# Recognizing a helix and loop surface on a hydrogenase maturation protease

A surface that mixes hydrocarbon with charged groups and exposed backbone poses a double problem: a partner must cover the nonpolar parts without stranding polar groups that water would otherwise satisfy. The site studied here, on the hydrogenase maturation protease of Desulfococcus, was such a surface, and its partner was a 67-residue, three-helix minibinder. All structures and effects on binding were computed, reflecting a prediction model's judgment of the interface rather than any measurement.

Target sequence: MPGRRKDPGLTPMMLIIAWGNPLRRDDGAGLRLGEMLERLWRERDGDVLHIAVHQLTPELAEDVARDDVSGIVFTDARVISAEGGNAQPGIRVHPLSAKSRALVFGHGLDPATIMACVRLLYHKAPPVWLATVPGVDFNHGEGLSETAEKALSSIPERLRDLGKKTVAGAPVMRNSRGSGGLVS

Starting binder: MIERFFSLLSRASGPDAESFKSRFQPILDRALDDEDITEEEIDELGEEFGQALDEFEQAVEEAEERR

The predicted pose of the binder on its target:
């Protein structure tokens, strides 16, 4: 190799994988969150890749497995009941865990399955989080409900700070403390 | 291999879906959650994953032929 033509970059990068259907009202809220995080993180560090899809597909495994990916956030919508009253109306962020996931046949690929397959096939286990926007309206149509829009107006600080680089480099952790402690 | 798994995930139904879940879930759970797993153990787990794919591709094919 004569030069560094395809050097993948020695700079660690956060990967945002946003998914949902923007033609089903709040089911598009994860896509909106992904766009907002991309802008926030580019302003912060500039080292971010954003992939937006309608459904998760096996091809994403190669993106997840990139050598320069130091952490992954999947963004999605979450159904909350307006009548239940106890559902948290804000954006929820937590580390991805297999314990809370069961295979659901006929419903497609989920983040935990992708990450497990990446470990089996590529021997990689970058830290990964799931961030969900509360939604109440999943009918056919465009546009987000007031509930989803309100949540998006107040992105949690821990999500805004996730993957923030420290003096020694970006912290890589599988718990809820993905942000370095960099001052904002 | 991930494409074969995705195909099974979208096609399995009925009793085959329950057997599929019980066979694959522990493999995927360990692959995701075991931070101390060795490279050799990952290879062994991958072989188990592939064997399970072979088994259930046949089962799903037979079920579809019986419709």
């Amino acid at each position: 190799m004569p030069g560094r033509r395809k050097d993948p970059g020695l700079t660690p990068m956060m990967l945002i994988i946003a998914w949902g259907n923007p033609l089903r009202r709040d089911d598009g809220a994860g896509l909106r969150l992904g766009e907002m995080l991309e802008r926030l993180w580019r302003e912060r560090d500039g080292d971010v890749l954003h992939i937006a899809v309608h459904q998760l597909t096996p091809e994403l495994a190669e993106d997840v497995a990139r050598d320069d990916v130091s952490g992954i956030v999947f963004t999605d919508a979450r159904v909350i009941s307006a009548e239940g009253g106890n559902a948290q109306p804000g954006i929820r962020v937590h580390p991805l865990s297999a314990k809370s996931r069961a295979l659901v046949f006929g419903h497609g690929l989920d983040p935990a399955t992708i990450m497990a397959c990446v470990r089996l096939l590529y021997h990689k286990a970058p830290p990964v989080w799931l961030a969900t926007v509360p939604g109440v309206d999943f009918n056919h149509g465009e546009g987000l409900s007031e509930t989803a829009e309100k949540a998006l107006s107040s992105i949690p600080e821990r999500l805004r700070d996730l993957g923030k680089k420290t003096v020694a480099g970006a912290p890589v952790m599988r718990n809820s403390r993905g942000s370095g402690g960099l001052v904002s | 291999m991930i494409e074969r798994f995705f195909s099974l995930l979208s096609r399995a139904s009925g009793p085959d879906a329950e057997s599929f879940k019980s066979r694959f879930q522990p493999i995927l759970d360990r692959a995701l959650d075991d931070e101390d797993i060795t490279e050799e153990e990952i290879d062994e787990l991958g072989e188990e994953f592939g064997q399970a794919l072979d088994e259930f591709e046949q089962a799903v094919e037979e079920a579809e032929e019986r419709r």

Binder helix 1 began near target P58 and L109, helix 2 crossed target L103 and A116, and helix 3 lay along target L120 and H123. Each variant was made from, and compared with, the best design so far, called the incumbent.

## S10→A

The S10→A replacement in binder helix 1 was predicted to be neutral. Neither serine nor alanine kept a steady contact with the target, so the lost hydroxyl apparently had no role there. The starting design remained the incumbent.

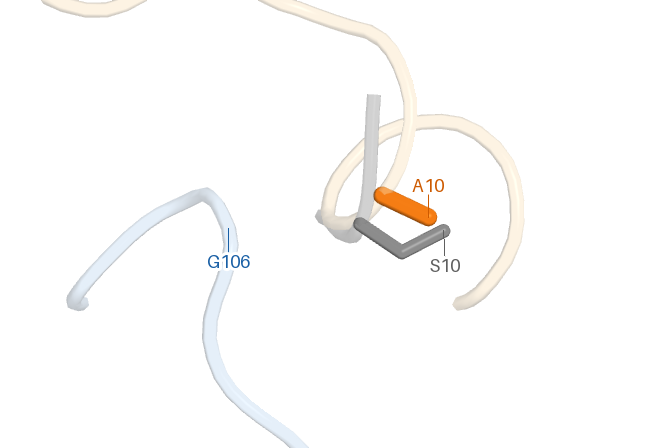
S10→A near target G106, with the old side chain gray, the new one orange and the target blue. The close-ups each come from a single predicted structure, whose polar contacts are dashed; the text goes by what most predictions agree on, which may be fewer bonds.

## I2→M

I2→M, also in helix 1, was predicted to leave binding about the same. Methionine kept the isoleucine's contacts with target P58, C117 and L121 and reached L109, while binder F49 met target C117. This nonpolar patch seemed to accept either a branched or a flexible chain. Isoleucine was retained.

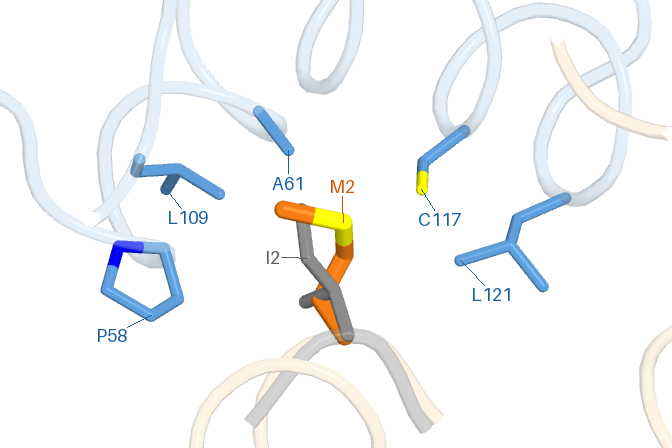
I2→M among target P58, A61, L109, C117 and L121.

## L9→V, L28→Y, A31→V and I37→Q

Together these replacements were predicted to be strongly deleterious, and the variant could not be placed reliably on the target. In the incumbent's helix 2, L28 had rested against target L103 and A116, and A31 against A116 and L120, whereas binder L9 and I37 only grazed the site. Larger side chains at 28 and 31 may have crowded the target helix, but no single cause was isolated.

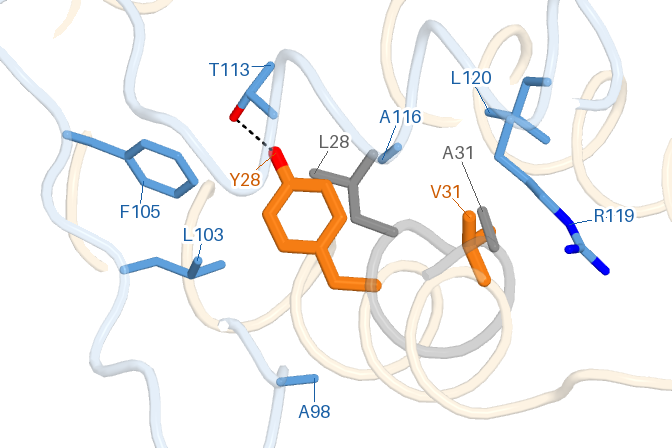
L28→Y and A31→V near target L103, A116, R119 and L120.

## F6→W, Q25→W, L28→W and I37→D

This variant was predicted to weaken binding and was set aside. Binder W6 still touched target P58 and L109, W25 lay against R101 and V104, and W28 traded L103 for T113, C117 and L120. Binder D37 formed a salt bridge with target R119. However, the binder shifted, and its E3, F5 and D29 lost contacts. The bulky indoles may have won their new neighbors at the expense of the overall fit.

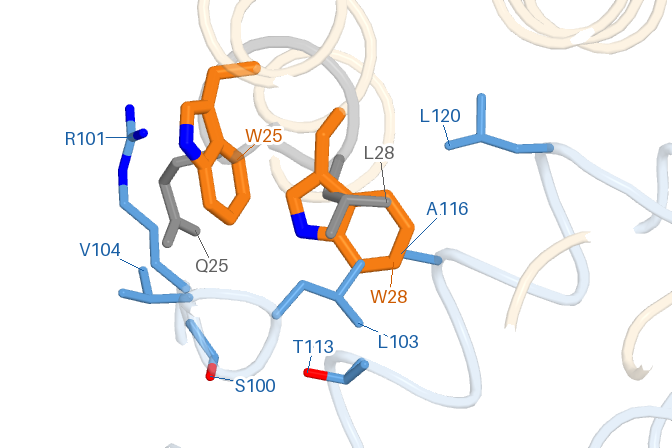
L28→W and Q25→W with target R101, L103, V104, T113, A116 and L120.

## I2→M, L32→T, D33→R and D43→W

The combination was predicted to be harmful. Binder L32 had nestled among target S97, A98, A112 and M115, but threonine reached only A116. Binder R33 brought positive charge close to target R101, and W43 gave up the aspartate's hydrogen bond to target H123. A new salt bridge from binder D29 to R101 did not rescue the variant. Since I2→M alone had been neutral, the other replacements were likelier causes.

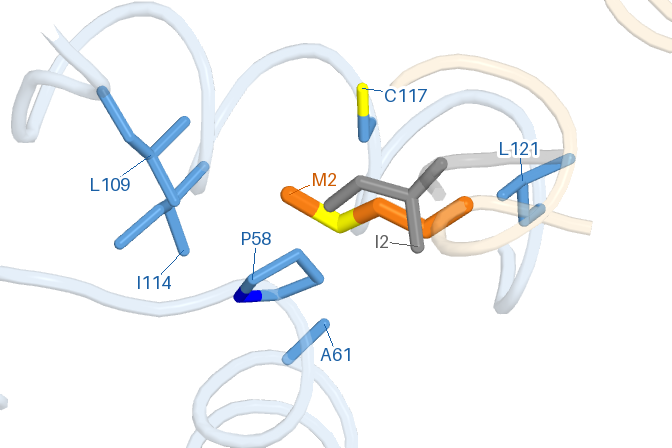
I2→M beside target P58, A61, I114 and C117.

## F6→V, L32→Q and D33→Q

These replacements were predicted to impair binding, leaving the incumbent in place. Binder V6 held target P58 and L109 but lost G108, and Q33 let go of A98. Binder Q32, like threonine before it, touched only target A116. The recurrence suggested that a polar side chain at 32 covered the nonpolar patch poorly, although neither had been tested alone.

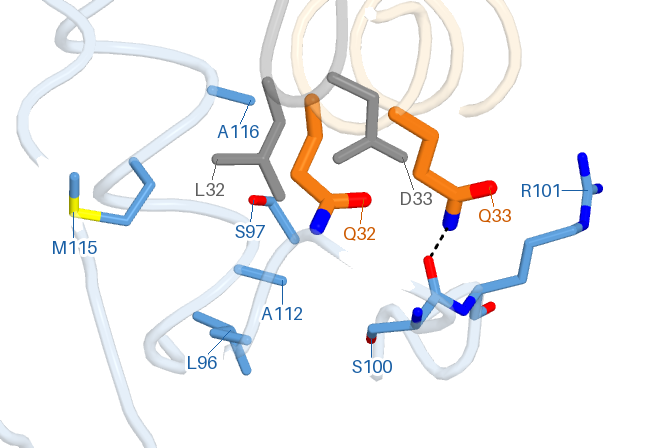
L32→Q and D33→Q near target R101, A112, M115 and A116.

## Q25→M

Q25→M in helix 2 was predicted to be beneficial, and this variant became the incumbent. Glutamine had only brushed target A98, R101 and L103. Methionine settled against R101, and binder D29 gained a salt bridge to the same arginine. Arginine offers a hydrocarbon stem as well as a charged tip, so engaging both plausibly helped hold this target loop.

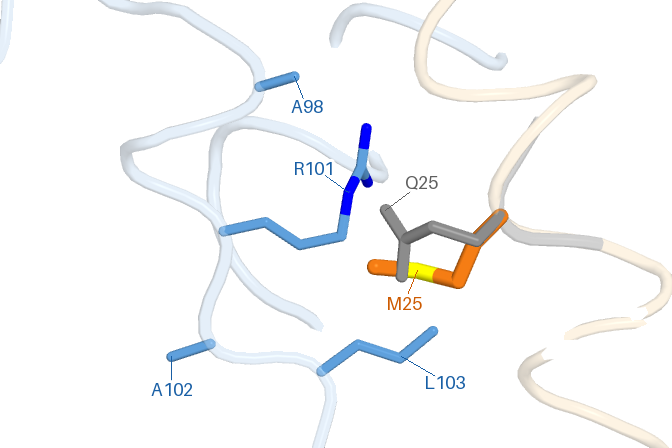
Q25→M beside target A98, R101, A102 and L103.

## M25→D, L32→Y, I42→L and G46→K

Predicted to strengthen binding further, this set was carried forward whole. Binder D25 exchanged methionine's nonpolar contact with target R101 for a salt bridge. Binder Y32 spread over target A98, A112, M115 and A116 and hydrogen-bonded to the backbone of L96. In helix 3, L42 preserved contacts with target R119 and H123, and K46 reached L121, which glycine had not.

Binder F20 and K21 also met target L103, while E3 and F5 lost contacts. Better charge pairing and fuller coverage may both have contributed, but their shares could not be separated.

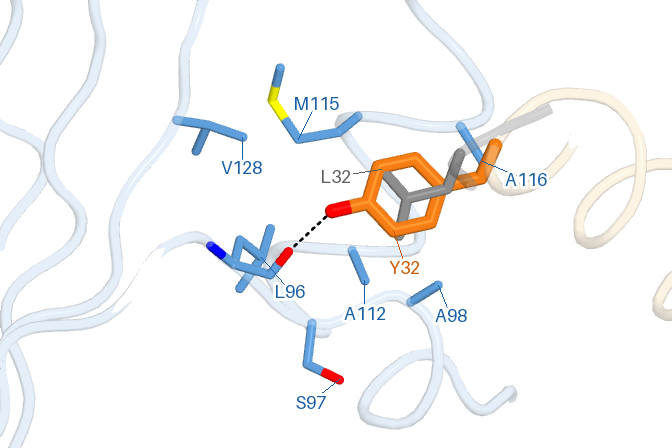
L32→Y with target L96, A98, A112, M115 and A116.

## F5→W, A12→L, A31→R and F49→L

A severe weakening of binding was predicted for this variant, which had no dependable bound arrangement. In the incumbent, binder F5 had covered target L103, A31 and F49 had flanked L120, and A12 had skimmed F105. Placing a long, charged arginine beside L120 was one plausible fault, although resizing the two aromatic residues could also have disturbed the fit.

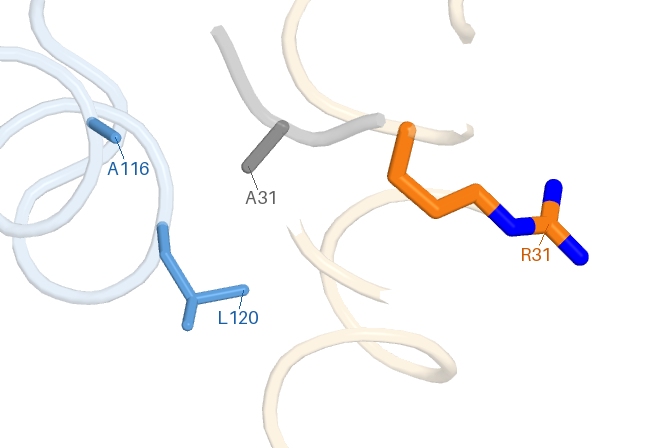
A31→R near target A116 and L120, with the variant overlaid on the incumbent's pose.

## E3→G, A31→L and E39→K

These changes were predicted to be highly deleterious. Binder L31 kept the backbone hydrogen bond to target R119 and added contact with A116, but Y32 lost its own contact with A116. Binder K39 left target H123, and D43 lost its hydrogen bond to that histidine. Glycine at 3 scarcely met the target and may have loosened helix 1. Crowding at 31 and the charge reversal at 39 were both suspects.

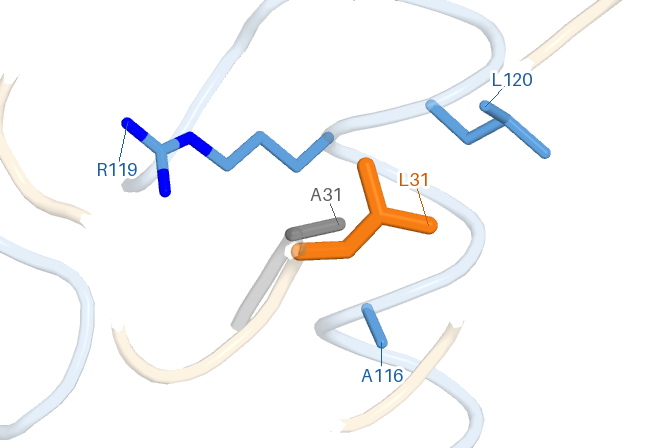
A31→L against target A116, R119 and L120.

## K21→G, D25→N and D34→N

This variant was predicted to impair binding greatly and yielded no trustworthy complex. The replacements removed the side chain with which binder K21 had touched target L103 and the charge with which D25 had paired with R101. Binder D34 had made a backbone hydrogen bond with target R119. Because neutral methionine had served at 25, lost charge there was probably not the whole explanation; glycine may also have destabilized helix 2.

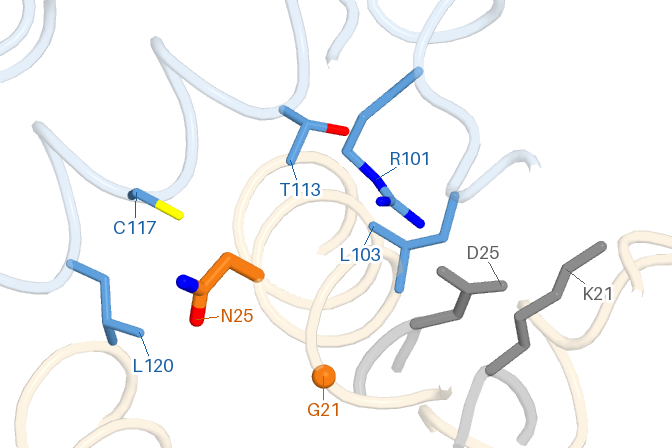
K21→G and D25→N near target R101 and L103, superposed on the incumbent's pose.

## I2→V, Y32→A, E35→R and E39→H

The set was predicted to be very harmful. Binder A32 touched target A98 and K99 but abandoned A112, M115, A116 and the hydrogen bond to L96. Binder R35 made no lasting contact, and the backbone hydrogen bonds linking binder A31 and D34 to target R119 disappeared. Binder V2 and H39 stayed on the target, so the uncovered patch at 32 seemed a likelier source of the loss.

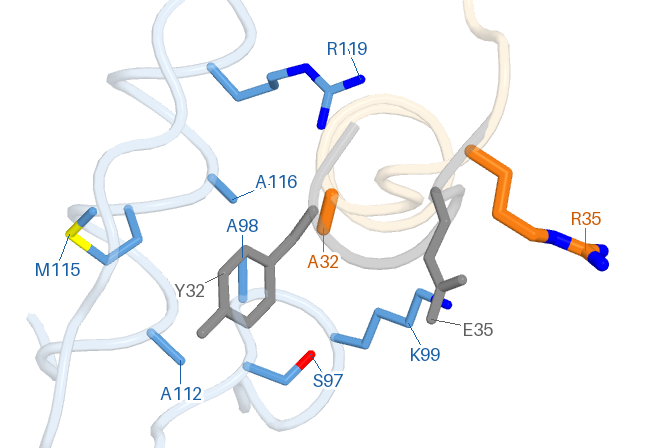
Y32→A and E35→R with target A98, K99, M115, A116 and R119.

## A12→G, D29→N and L45→I

Though chemically modest, these replacements were predicted to weaken binding sharply, and the binder's placement became uncertain. Binder D29 had formed a salt bridge with target R101, L45 had leaned on L120, and A12 had lain at the edge of F105. Asparagine lacks the charge for that pairing, and isoleucine branches closer to the helical backbone than leucine. Either difference, or a more flexible loop at 12, might have mattered.

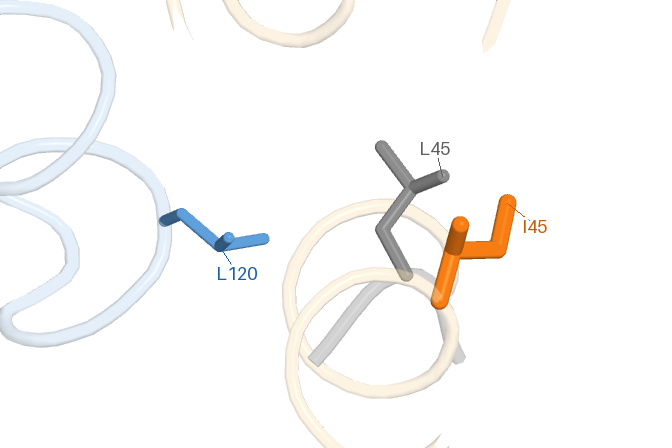
L45→I beside target L120, with the variant laid over the incumbent's pose.

## G14→P

On its own, G14→P was predicted to be strongly deleterious, leaving no credible binding pose. This glycine, in the loop between binder helices 1 and 2, had no persistent target contact, so contacts did not explain the result. Glycine permits backbone angles that proline forbids, and the turn may have needed them.

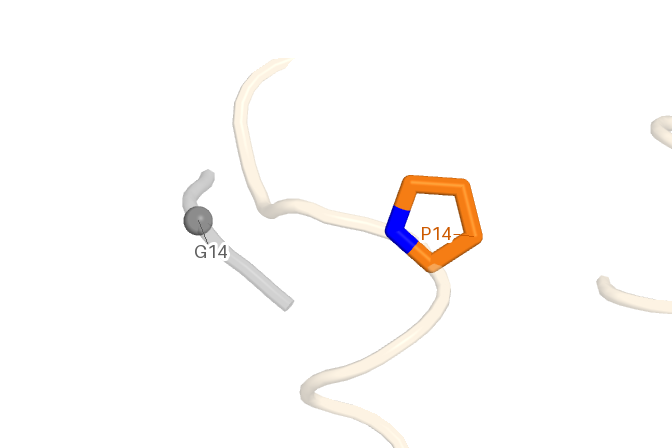
G14→P overlaid on the incumbent's pose, with no target residue close enough to be drawn.

## F6→L, A31→G, I37→S and L42→F

These replacements were predicted to impair binding severely and were discarded. Binder L6 retained target P58 and L109, but G31 lost L120, and both S37 and F42 lost touch with R119. Binder Y32 also came away from target A112, M115 and A116. The binder appeared to have loosened along the target helix, with no one replacement demonstrably responsible.

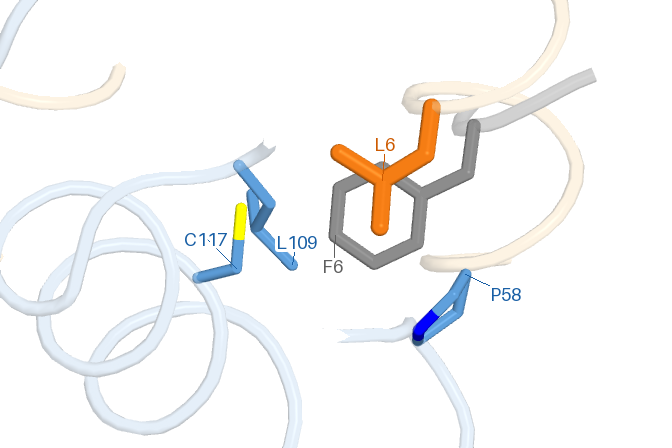
F6→L near target P58, L109 and C117.

## K21→Y, Y32→I and D33→K

This variant was predicted to improve binding and displaced the incumbent. Where binder K21 had touched only target L103, tyrosine lay along L103, V104 and F105 and hydrogen-bonded to the V104 backbone. A ring bearing a hydroxyl seemed well suited to a loop offering both nonpolar side chains and exposed peptide groups.

Binder I32 kept target A98, M115 and A116 without the bond to L96, and K33 still touched A98. Binder E39 and K46 gained hydrogen bonds to target H123 and the L121 backbone, respectively, while L9 lost L103 and D34 lost its bond to R119. The benefit belonged to the combination.

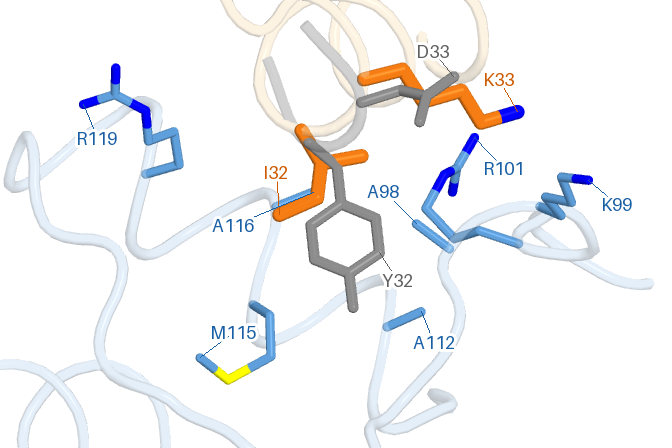
Y32→I and D33→K with target A98, R101, M115 and A116.

## The resulting design

This last incumbent was the best overall, with a confidently modelled interface and binding predicted to be far stronger than at the start. Its net replacements were K21→Y, Q25→D, L32→I, D33→K, I42→L and G46→K.

Final binder: MIERFFSLLSRASGPDAESFYSRFDPILDRAIKDEDITEEELDELKEEFGQALDEFEQAVEEAEERR

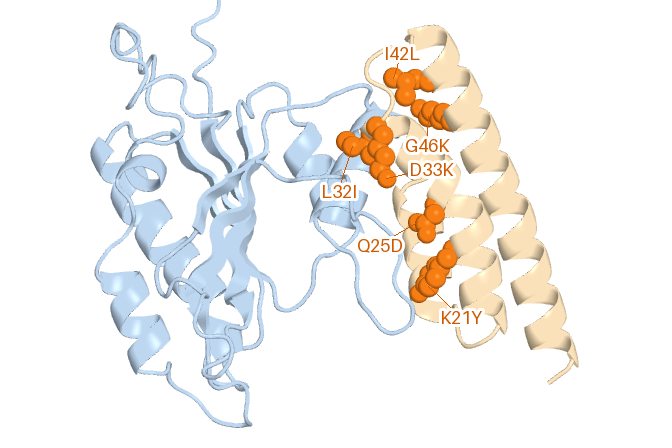
The whole final complex, with the target pale blue, the binder pale orange and side chains that differ from the start as orange spheres.

## What this target wants from a binder

The predictions favored nonpolar coverage of the target's helices, bordered by matched polar groups. Binder I2, F5 and F6 covered the region around target P58, L103 and C117, while L28, A31, L45 and F49 enclosed A116 and L120. Position 32 did best with a substantial hydrophobic side chain, whether leucine, tyrosine or isoleucine, facing target A98 and M115.

Along the target loop, the favored arrangement placed tyrosine at binder 21 against L103 to F105, and aspartates at 25 and 29 against R101. Methionine at 25 was the only replacement predicted to help on its own. At the other edge, binder E39 and D43 hydrogen-bonded to target H123, with L42 beside R119 and K46 reaching L121.

The predictions disfavored proline at binder 14. More tentatively, because these changes came in groups, they argued against large aromatics at 28, any tested departure from alanine at 31, alanine, threonine or glutamine at 32, and asparagine in place of the aspartates facing target R101. Added contacts did not by themselves signal improvement, particularly when the binder shifted or lost others in making them.